# Side-chain edits in a nanobody against a Streptomyces NAD(P)-binding domain

The target was an NAD(P)-binding domain-containing protein from Streptomyces, possibly a single domain of it. The site comprised a largely hydrophobic strand and nearby helices and loops. All structures and effects were computed, and none was confirmed by experiment.

Target: MERIGIIGVGEIGRAVVEGLSDGVEEPPEIHLSPRGARTAAELAGRYPNVRARAGNQDVVDGSDVVIVAVRPQDRAEALDALLVGLGRPGRPS

Starting nanobody: QVQLVESGGGLVQPGGSLRLSCAASGFISSTETMGWFRQDPGKEREFVAALSGGSGSTAYADSVKGRFTISRDNAKNTLYLQMNNPKPEDTAVYYCARMKRGYVGDYYILIIYWGQGTQVTVSS

Modelled complex:
């Protein structure tokens, strides 16, 4: 059974959690990043398959699939925080 | 649903060579990037190499440039990492990764699929 991590728990992250969990007989295990703590706590309280994690690395380590959903301006920061040393060509500064 | 299975890990002597394989199930589109990452216990997962599905462009961490080569065999749906002149600091669990990019509304979406990992140990 897949373990799914979500980095960036805003409106997209919520929609993904709800779509994977509402009315699903065997929903996947879902790990949420601490960013957007109110939303993460609400979803973890609402769905038994959902856990809010202490950090992004806990989300990565516990997941077979990681979904990052951020606004375009936050893309580089989110990738740096999650996957240090991606070696992106033309690394922005 | 895509699954990634790494193989080819093991014990290797410094200065030797080792070839890792990653068998992917399912279709891999031209908008995807495949890659290798590695991780010591208790540490962050670290980028090693990437290969773009569209352009075939490669990228390498500075620590492995000139020693490791990423490649793929599209007919077998398999990604490779050729590890030449491995050093003790290359000891780690190596993970294959498949990365898909896109947008939903104004949000940038990155979906990263991980394999289960294969251990590489470079003897001291």
């Amino acid at each position: 059974m897949e373990r799914i991590g979500i980095i960036g728990v805003g409106e997209i992250g919520r929609a993904v959690v709800e779509g994977l969990s509402d009315g699903v007989e065997e929903p996947p295990e879902i790990h949420l990043s601490p960013r957007g703590a109110r939303t993460a706590a609400e979803l973890a309280g609402r769905y038994p398959n959902v856990r809010a994690r202490a950090g992004n690395q806990d989300v990565v380590d516990g997941s077979d699939v990681v979904i990052v959903a951020v606004r375009p301006q936050d893309r580089a920061e989110a990738l740096d925080a999650l996957l240090v040393g991606l070696g992106r060509p033309g690394r922005p500064s | 649903q895509v699954q990634l299975v790494e193989s080819g890990g093991g014990l290797v002597q410094p200065g030797g060579s080792l070839r890792l394989s990653c068998a992917a199930s399912g279709f891999i589109s031209s908008t995807e990037t495949m890659g290798w990452f590695r991780q010591d216990p208790g540490k962050e997962r670290e980028f090693v190499a990437a290969l773009s599905g569209g352009s075939g462009s490669t990228a390498y961490a500075d620590s492995v440039k000139g020693r490791f080569t990423i490649s793929r065999d599209n007919a077998k749906n398999t990604l490779y990492l050729q590890m030449n002149n491995p050093k003790p600091e290359d000891t780690a669990v190596y993970y294959c990764a498949r990365m898909k990019r896109g947008y939903v509304g104004d949000y940038y979406i990155l979906i990263i699929y991980w394999g289960q990992g294969t251990q590489v140990t470079v003897s001291s």

Numbering is sequential along each chain, and residues belong to the binder unless assigned to the target. Initially, CDR3 and the adjoining framework ran along the target strand, with Tyr108, Leu110, Ile112 and Trp114 forming backbone hydrogen bonds to target Val70, Val68, Val66 and Asp64, respectively.

## 1. Ser55Tyr

Ser55 in CDR2 had no stable target contact. The Ser55Tyr variant was predicted to associate more readily than the starting design and became the current lead. The tyrosine also lacked stable contacts, but framework Arg45 gained packing on target Val60 and Leu83 and a backbone bond to target Val84, suggesting an indirect effect.

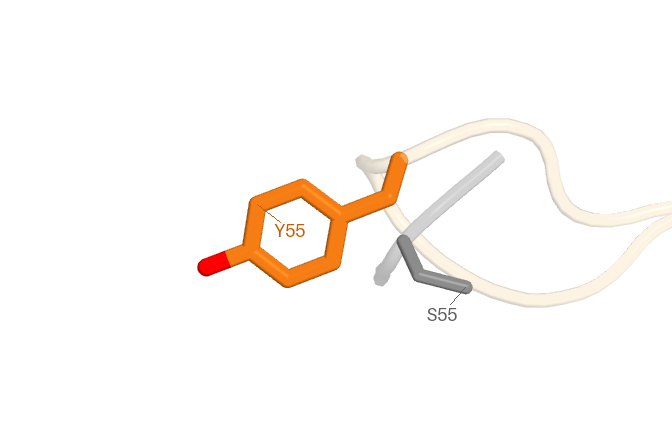
Ser55Tyr, with the old side chain gray and the new orange; target residues, blue in other close-ups, are too distant to appear. Dashes in these pictures mark polar contacts in a single prediction; the text counts only contacts that most of the models share.

## 2. Leu110Ile

Leu110 in CDR3 packed against its backbone partner, target Val68. Leu110Ile was predicted to harm binding and was dropped. Isoleucine kept both contacts and reached target Leu79, but Arg45 and Phe47 lost contacts around target Leu83 and Val84. Branching nearer the backbone may have disturbed the fit.

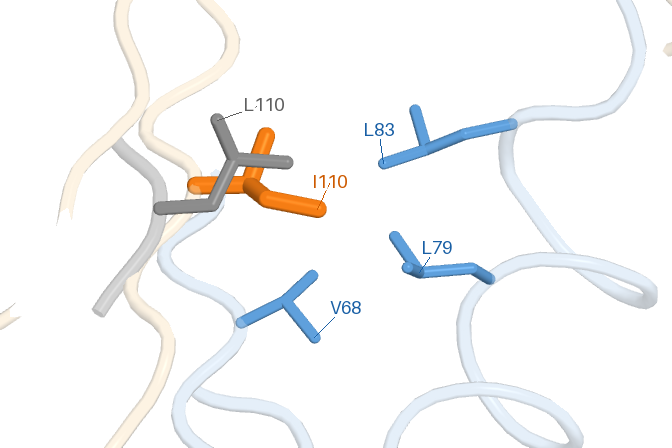
Leu110Ile beside target Val68, Leu79 and Leu83.

## 3. Tyr107Asp

Tyr107 in CDR3 rested on target Ile12, Val70 and Arg71. The Tyr107Asp variant showed sharply reduced predicted binding and was discarded. It could not be placed reliably, probably because a small, charged group cannot replace a ring covering hydrophobic surface.

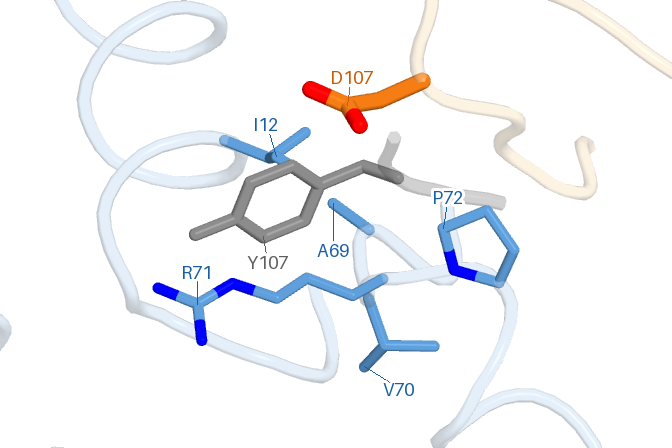
Tyr107Asp with target Ile12, Val70 and Arg71.

## 4. Ala50Ser/Val104Tyr/Leu110Trp

Ala50 in CDR2 touched target Pro92, while Val104 and Leu110 in CDR3 touched target Ile12 and Val68, respectively. Predicted affinity was about maintained, and the current lead stayed. In a shifted pose, Ser50 hydrogen-bonded to the target Gly85 backbone, Tyr104 kept the old contact, and Trp110 added target Val70 and Leu79. Lost framework packing on target Leu83 and Val84 may have offset these gains.

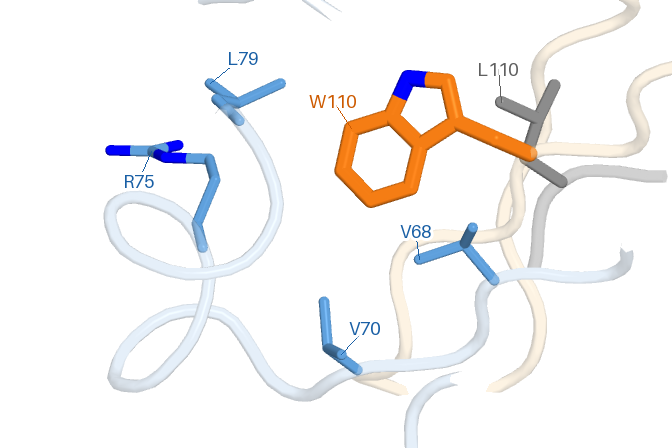
Leu110Trp with target Val68, Val70 and Leu79.

## 5. Ser52Trp/Ile109Leu/Leu110Phe

Ser52 in CDR2 grazed target Pro92, while Ile109 and Leu110 in CDR3 lay against target Ala69 and Val68. Adding these edits was expected to make binding much weaker, so none was kept. The binder shifted: Trp52 met target Leu79 and Leu83, Leu109 retained its contact, and Phe110 packed on target Leu79 instead of Val68. Framework contacts were again lost, but no single edit could be blamed.

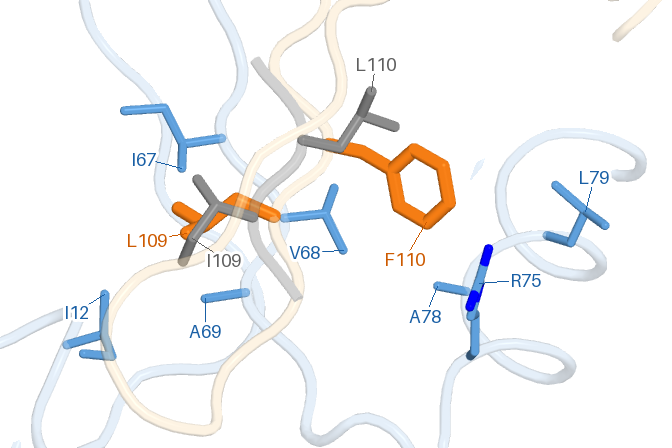
Leu110Phe and Ile109Leu near target Val68, Ala69 and Leu79.

## 6. Leu110Phe

This step replaced only Leu110, the partner of target Val68. As a result, computed affinity fell steeply, and leucine was retained. Phenylalanine added target Ala78, Leu79 and Leu82, but the pose moved and Phe37, Glu44 and Arg45 lost packing. Size alone was an unlikely cause, since the larger tryptophan had been tolerated alongside other edits.

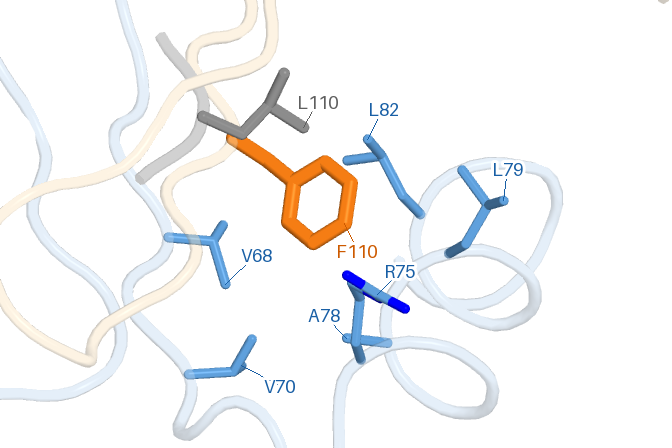
Leu110Phe among target Val68, Ala78, Leu79 and Leu82.

## 7. Tyr107Leu/Tyr108Met/Ile109Met

These consecutive CDR3 residues together covered target Ile12, Ala69, Val70, Arg71 and Arg75. The variant was predicted to associate far less readily than the current lead and was rejected. No reliable pose emerged. All three replacements were hydrophobic, suggesting that shape also mattered here.

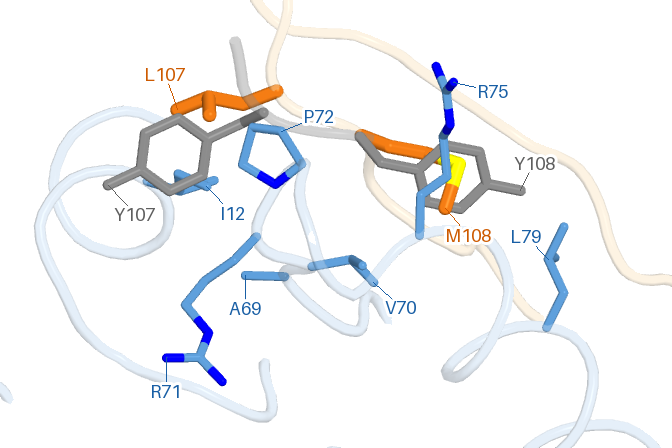
Tyr108Met and Tyr107Leu with target Ile12, Val70, Arg71 and Arg75.

## 8. Tyr108Asp

Tyr108 packed on target Val70 and Arg75. In the model, Tyr108Asp was very harmful to binding and was not adopted. Aspartate kept the backbone bond and formed a salt bridge with target Arg75, but packing on target Val70 and several framework contacts disappeared. The charge pair apparently could not compensate for the ring.

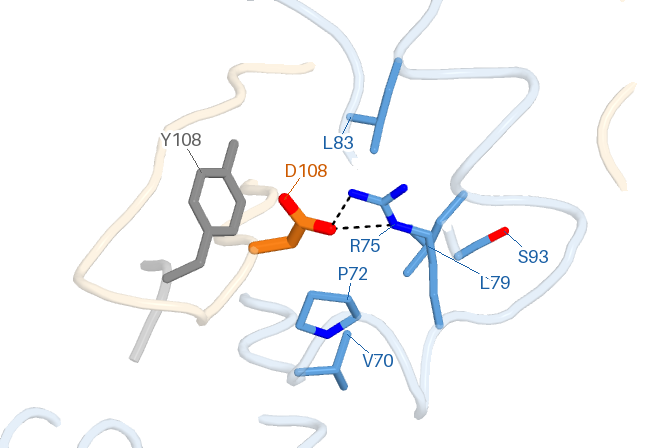
Tyr108Asp near target Val70 and Arg75.

## 9. Ser52Tyr/Ser57Asp/Met99Gly

Ser52 only brushed target Pro92, and neither Ser57 in CDR2 nor Met99 in CDR3 had a stable contact. The variant showed improved predicted binding and became the current lead. In a new pose, Tyr52 packed on target Gly85 and Arg88 and hydrogen-bonded to the former's backbone. Asp57 formed a salt bridge with target Arg91, which Tyr55 now also touched, and Gly99 grazed target Leu86. Engaging this arginine-rich stretch plausibly helped, although the edits were not separated.

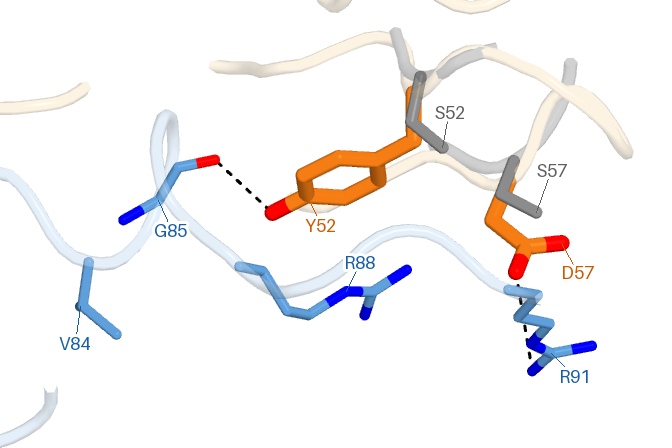
Ser52Tyr and Ser57Asp with target Gly85, Arg88 and Arg91, the old binder laid onto the new pose.

## 10. Ala50Lys/Tyr55Phe/Leu110Val

Ala50 grazed target Gly85, Tyr55 packed on target Arg91 and hydrogen-bonded to the target Pro92 backbone, and Leu110 touched target Val68 and Gly87. Predicted affinity worsened greatly, leaving the current lead unchanged. Lys50 and Phe55 made no stable contacts, Val110 kept only its backbone bond, and Tyr52 lost contacts. The missing hydroxyl, shorter side chain or added positive charge could each have contributed.

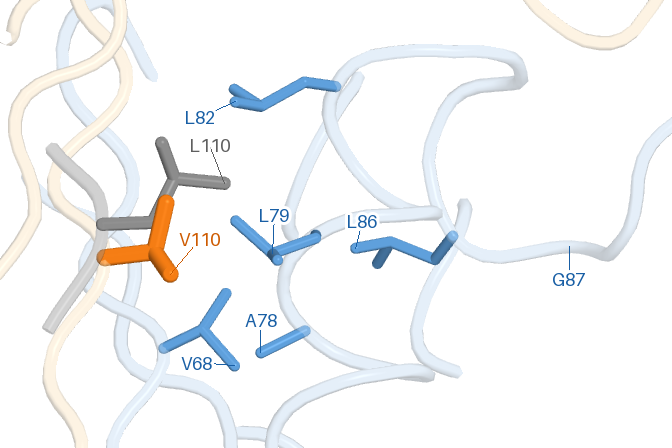
Leu110Val with target Val68, Leu86 and Gly87.

## 11. Tyr52Arg/Tyr108Gln/Leu110Val

Tyr52 engaged target Gly85 and Arg88, Tyr108 target Val70, Arg75 and Gly87, and Leu110 target Val68 and Gly87. These edits were expected to weaken binding greatly and were discarded. Arg52 only skimmed the like-charged target Arg88, Gln108 kept just its backbone bond, and Val110 traded packing on target Val68 for Leu83. Removing both rings was probably costly.

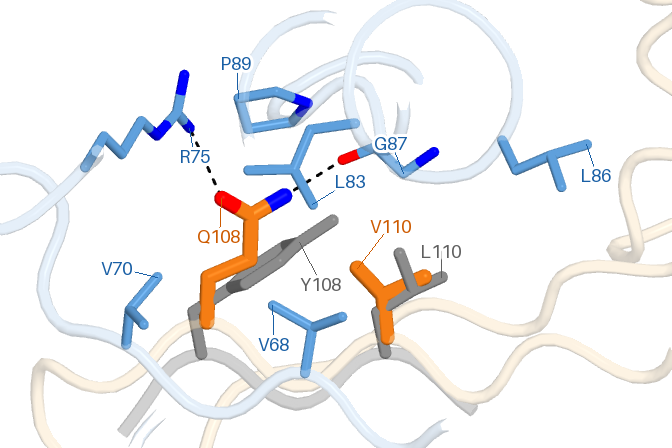
Tyr108Gln and Leu110Val near target Val68, Val70, Arg75 and Leu83.

## 12. Tyr52Phe/Val104Thr/Tyr113Val

Tyr52 hydrogen-bonded to target Gly85, Val104 grazed target Ile12, and Tyr113 in CDR3 packed on target Val65. With these edits, computed affinity decreased sharply, and the current lead stood. The pose shifted, leaving Phe52 faintly touching target Val70 and the other two without stable contacts. Losing the hydroxyl at 52 or the ring at 113 may have loosened the interface.

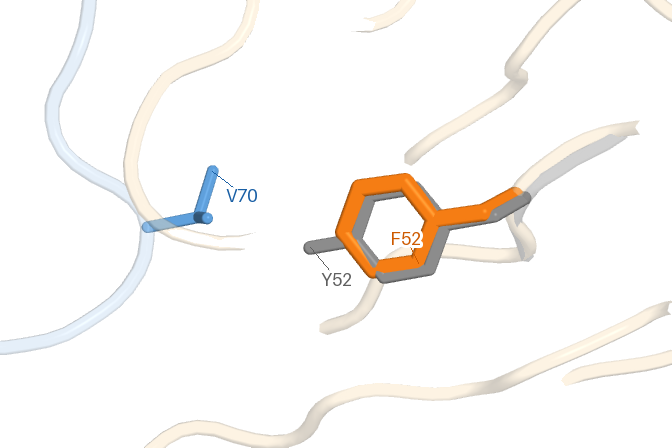
Tyr52Phe with target Val70, the old binder laid onto the new pose.

## 13. Leu110Ala

Leu110 packed on target Val68 and Gly87. The Leu110Ala variant was predicted to associate much less readily and was dropped. Alanine still bonded to and touched target Val68, but contacts with target Gly87 and, elsewhere, Leu86 and Arg91 vanished. Leucine may have helped hold that segment in place.

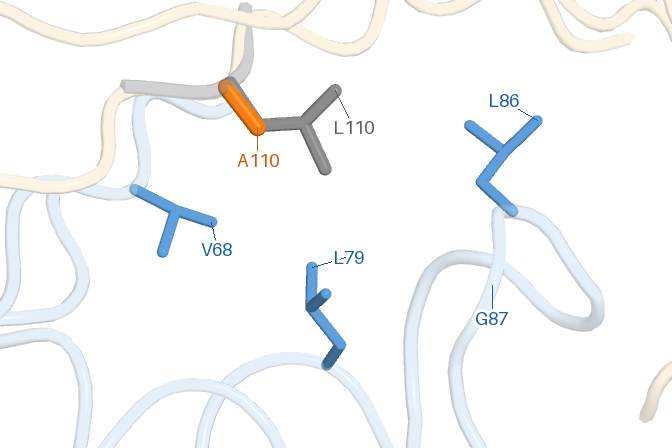
Leu110Ala with target Val68, Leu86 and Gly87.

## 14. Arg101Lys/Tyr108Phe/Tyr113Trp

In CDR3, Arg101 touched target Pro89, Tyr113 touched target Val65, and Tyr108 packed on target Val70 and Arg75 while hydrogen-bonding to the target Gly87 backbone. The combination was predicted to benefit binding and became the current lead. Lys101 packed on target Gly87 and hydrogen-bonded to the target Arg88 backbone. Phe108 kept its backbone bond and lay against target Arg75 and Leu79, and Trp113 still covered target Val65. The edits preserved charge and aromatic character and may jointly have refined the fit.

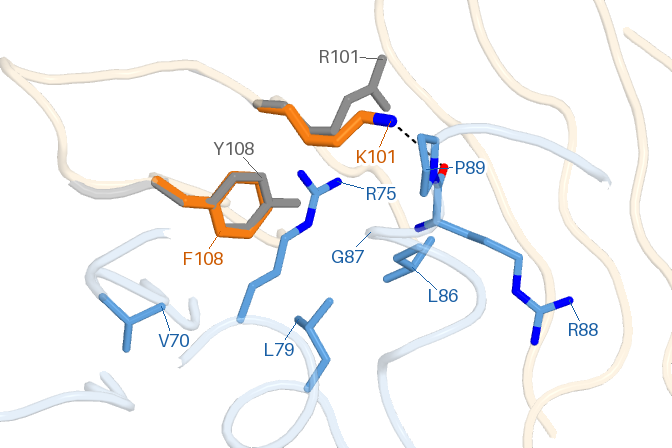
Tyr108Phe and Arg101Lys with target Arg75, Leu79, Gly87 and Arg88.

## 15. Thr58Val/Asp106Trp/Ile109Met

Thr58 in CDR2 had no stable contact, Asp106 in CDR3 formed a salt bridge with target Arg71, and Ile109 touched target Ala69. The variant showed reduced predicted binding and was rejected. Val58 grazed target Arg88, Trp106 grazed target Arg71 and Pro72, and Met109 added target Ile12. Losing the salt bridge and Tyr107's hydrogen bond to target Glu11 probably outweighed these additions.

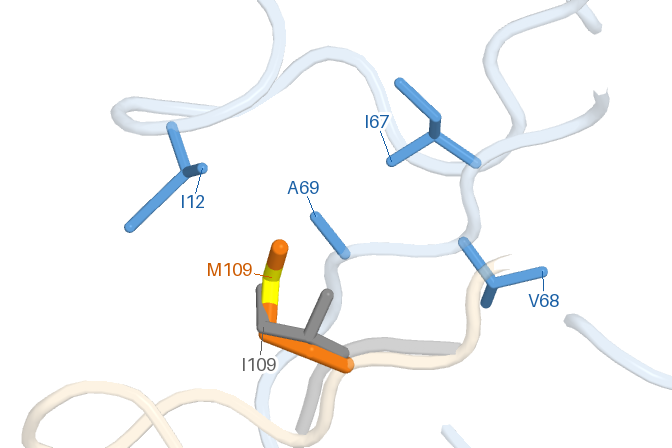
Ile109Met beside target Ile12 and Ala69.

## 16. Phe108Asn

Phe108 packed on target Arg75 and Leu79. Predicted affinity worsened with Phe108Asn, so phenylalanine stayed. Asparagine preserved only the backbone bond to target Val70, again suggesting that this surface suited a ring.

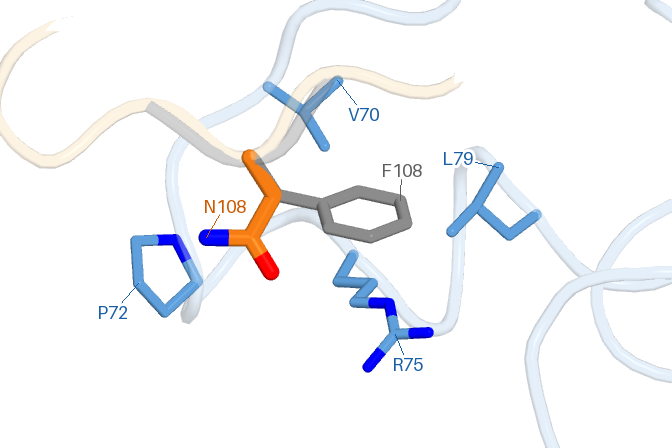
Phe108Asn with target Val70, Arg75 and Leu79.

## Final design and target preferences

The best design, from step 14, carried Ser52Tyr/Ser55Tyr/Ser57Asp/Met99Gly/Arg101Lys/Tyr108Phe/Tyr113Trp. Its interface was modelled with confidence, and its predicted binding far exceeded that of the starting design.

Final nanobody: QVQLVESGGGLVQPGGSLRLSCAASGFISSTETMGWFRQDPGKEREFVAALYGGYGDTAYADSVKGRFTISRDNAKNTLYLQMNNPKPEDTAVYYCARGKKGYVGDYFILIIWWGQGTQVTVSS

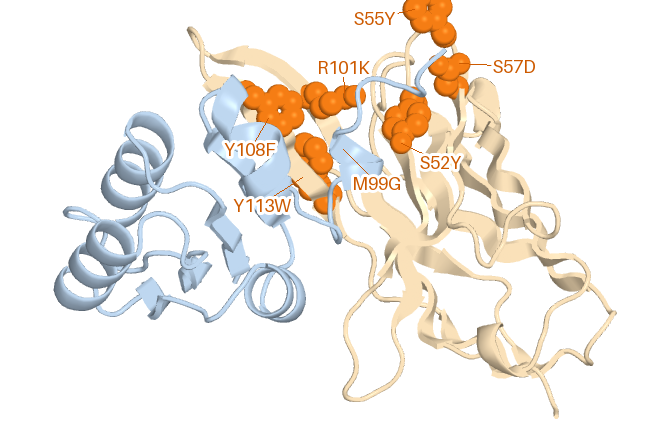
The final complex, with the target pale blue, the binder pale orange and the changed side chains as orange spheres.

The predictions favored backbone pairing along target Asp64 to Val70, supported by well-fitted side chains: tyrosine at binder position 107 over target Ile12 and Val70, an aromatic ring at 108 against target Arg75, and leucine at 110 on target Val68. Ile112 and framework Phe37 covered target Leu86. Less certain, because they were tested only in combinations, were Tyr52 and Lys101 near target Gly85 to Arg88, Asp106 opposite target Arg71, and an aromatic residue at 113 on target Val65.

The predictions disfavored aspartate at 107, small polar residues at 108, and alanine, isoleucine or phenylalanine at 110. An extra local contact was no guarantee of tighter predicted binding, particularly when packing or contacts elsewhere were lost.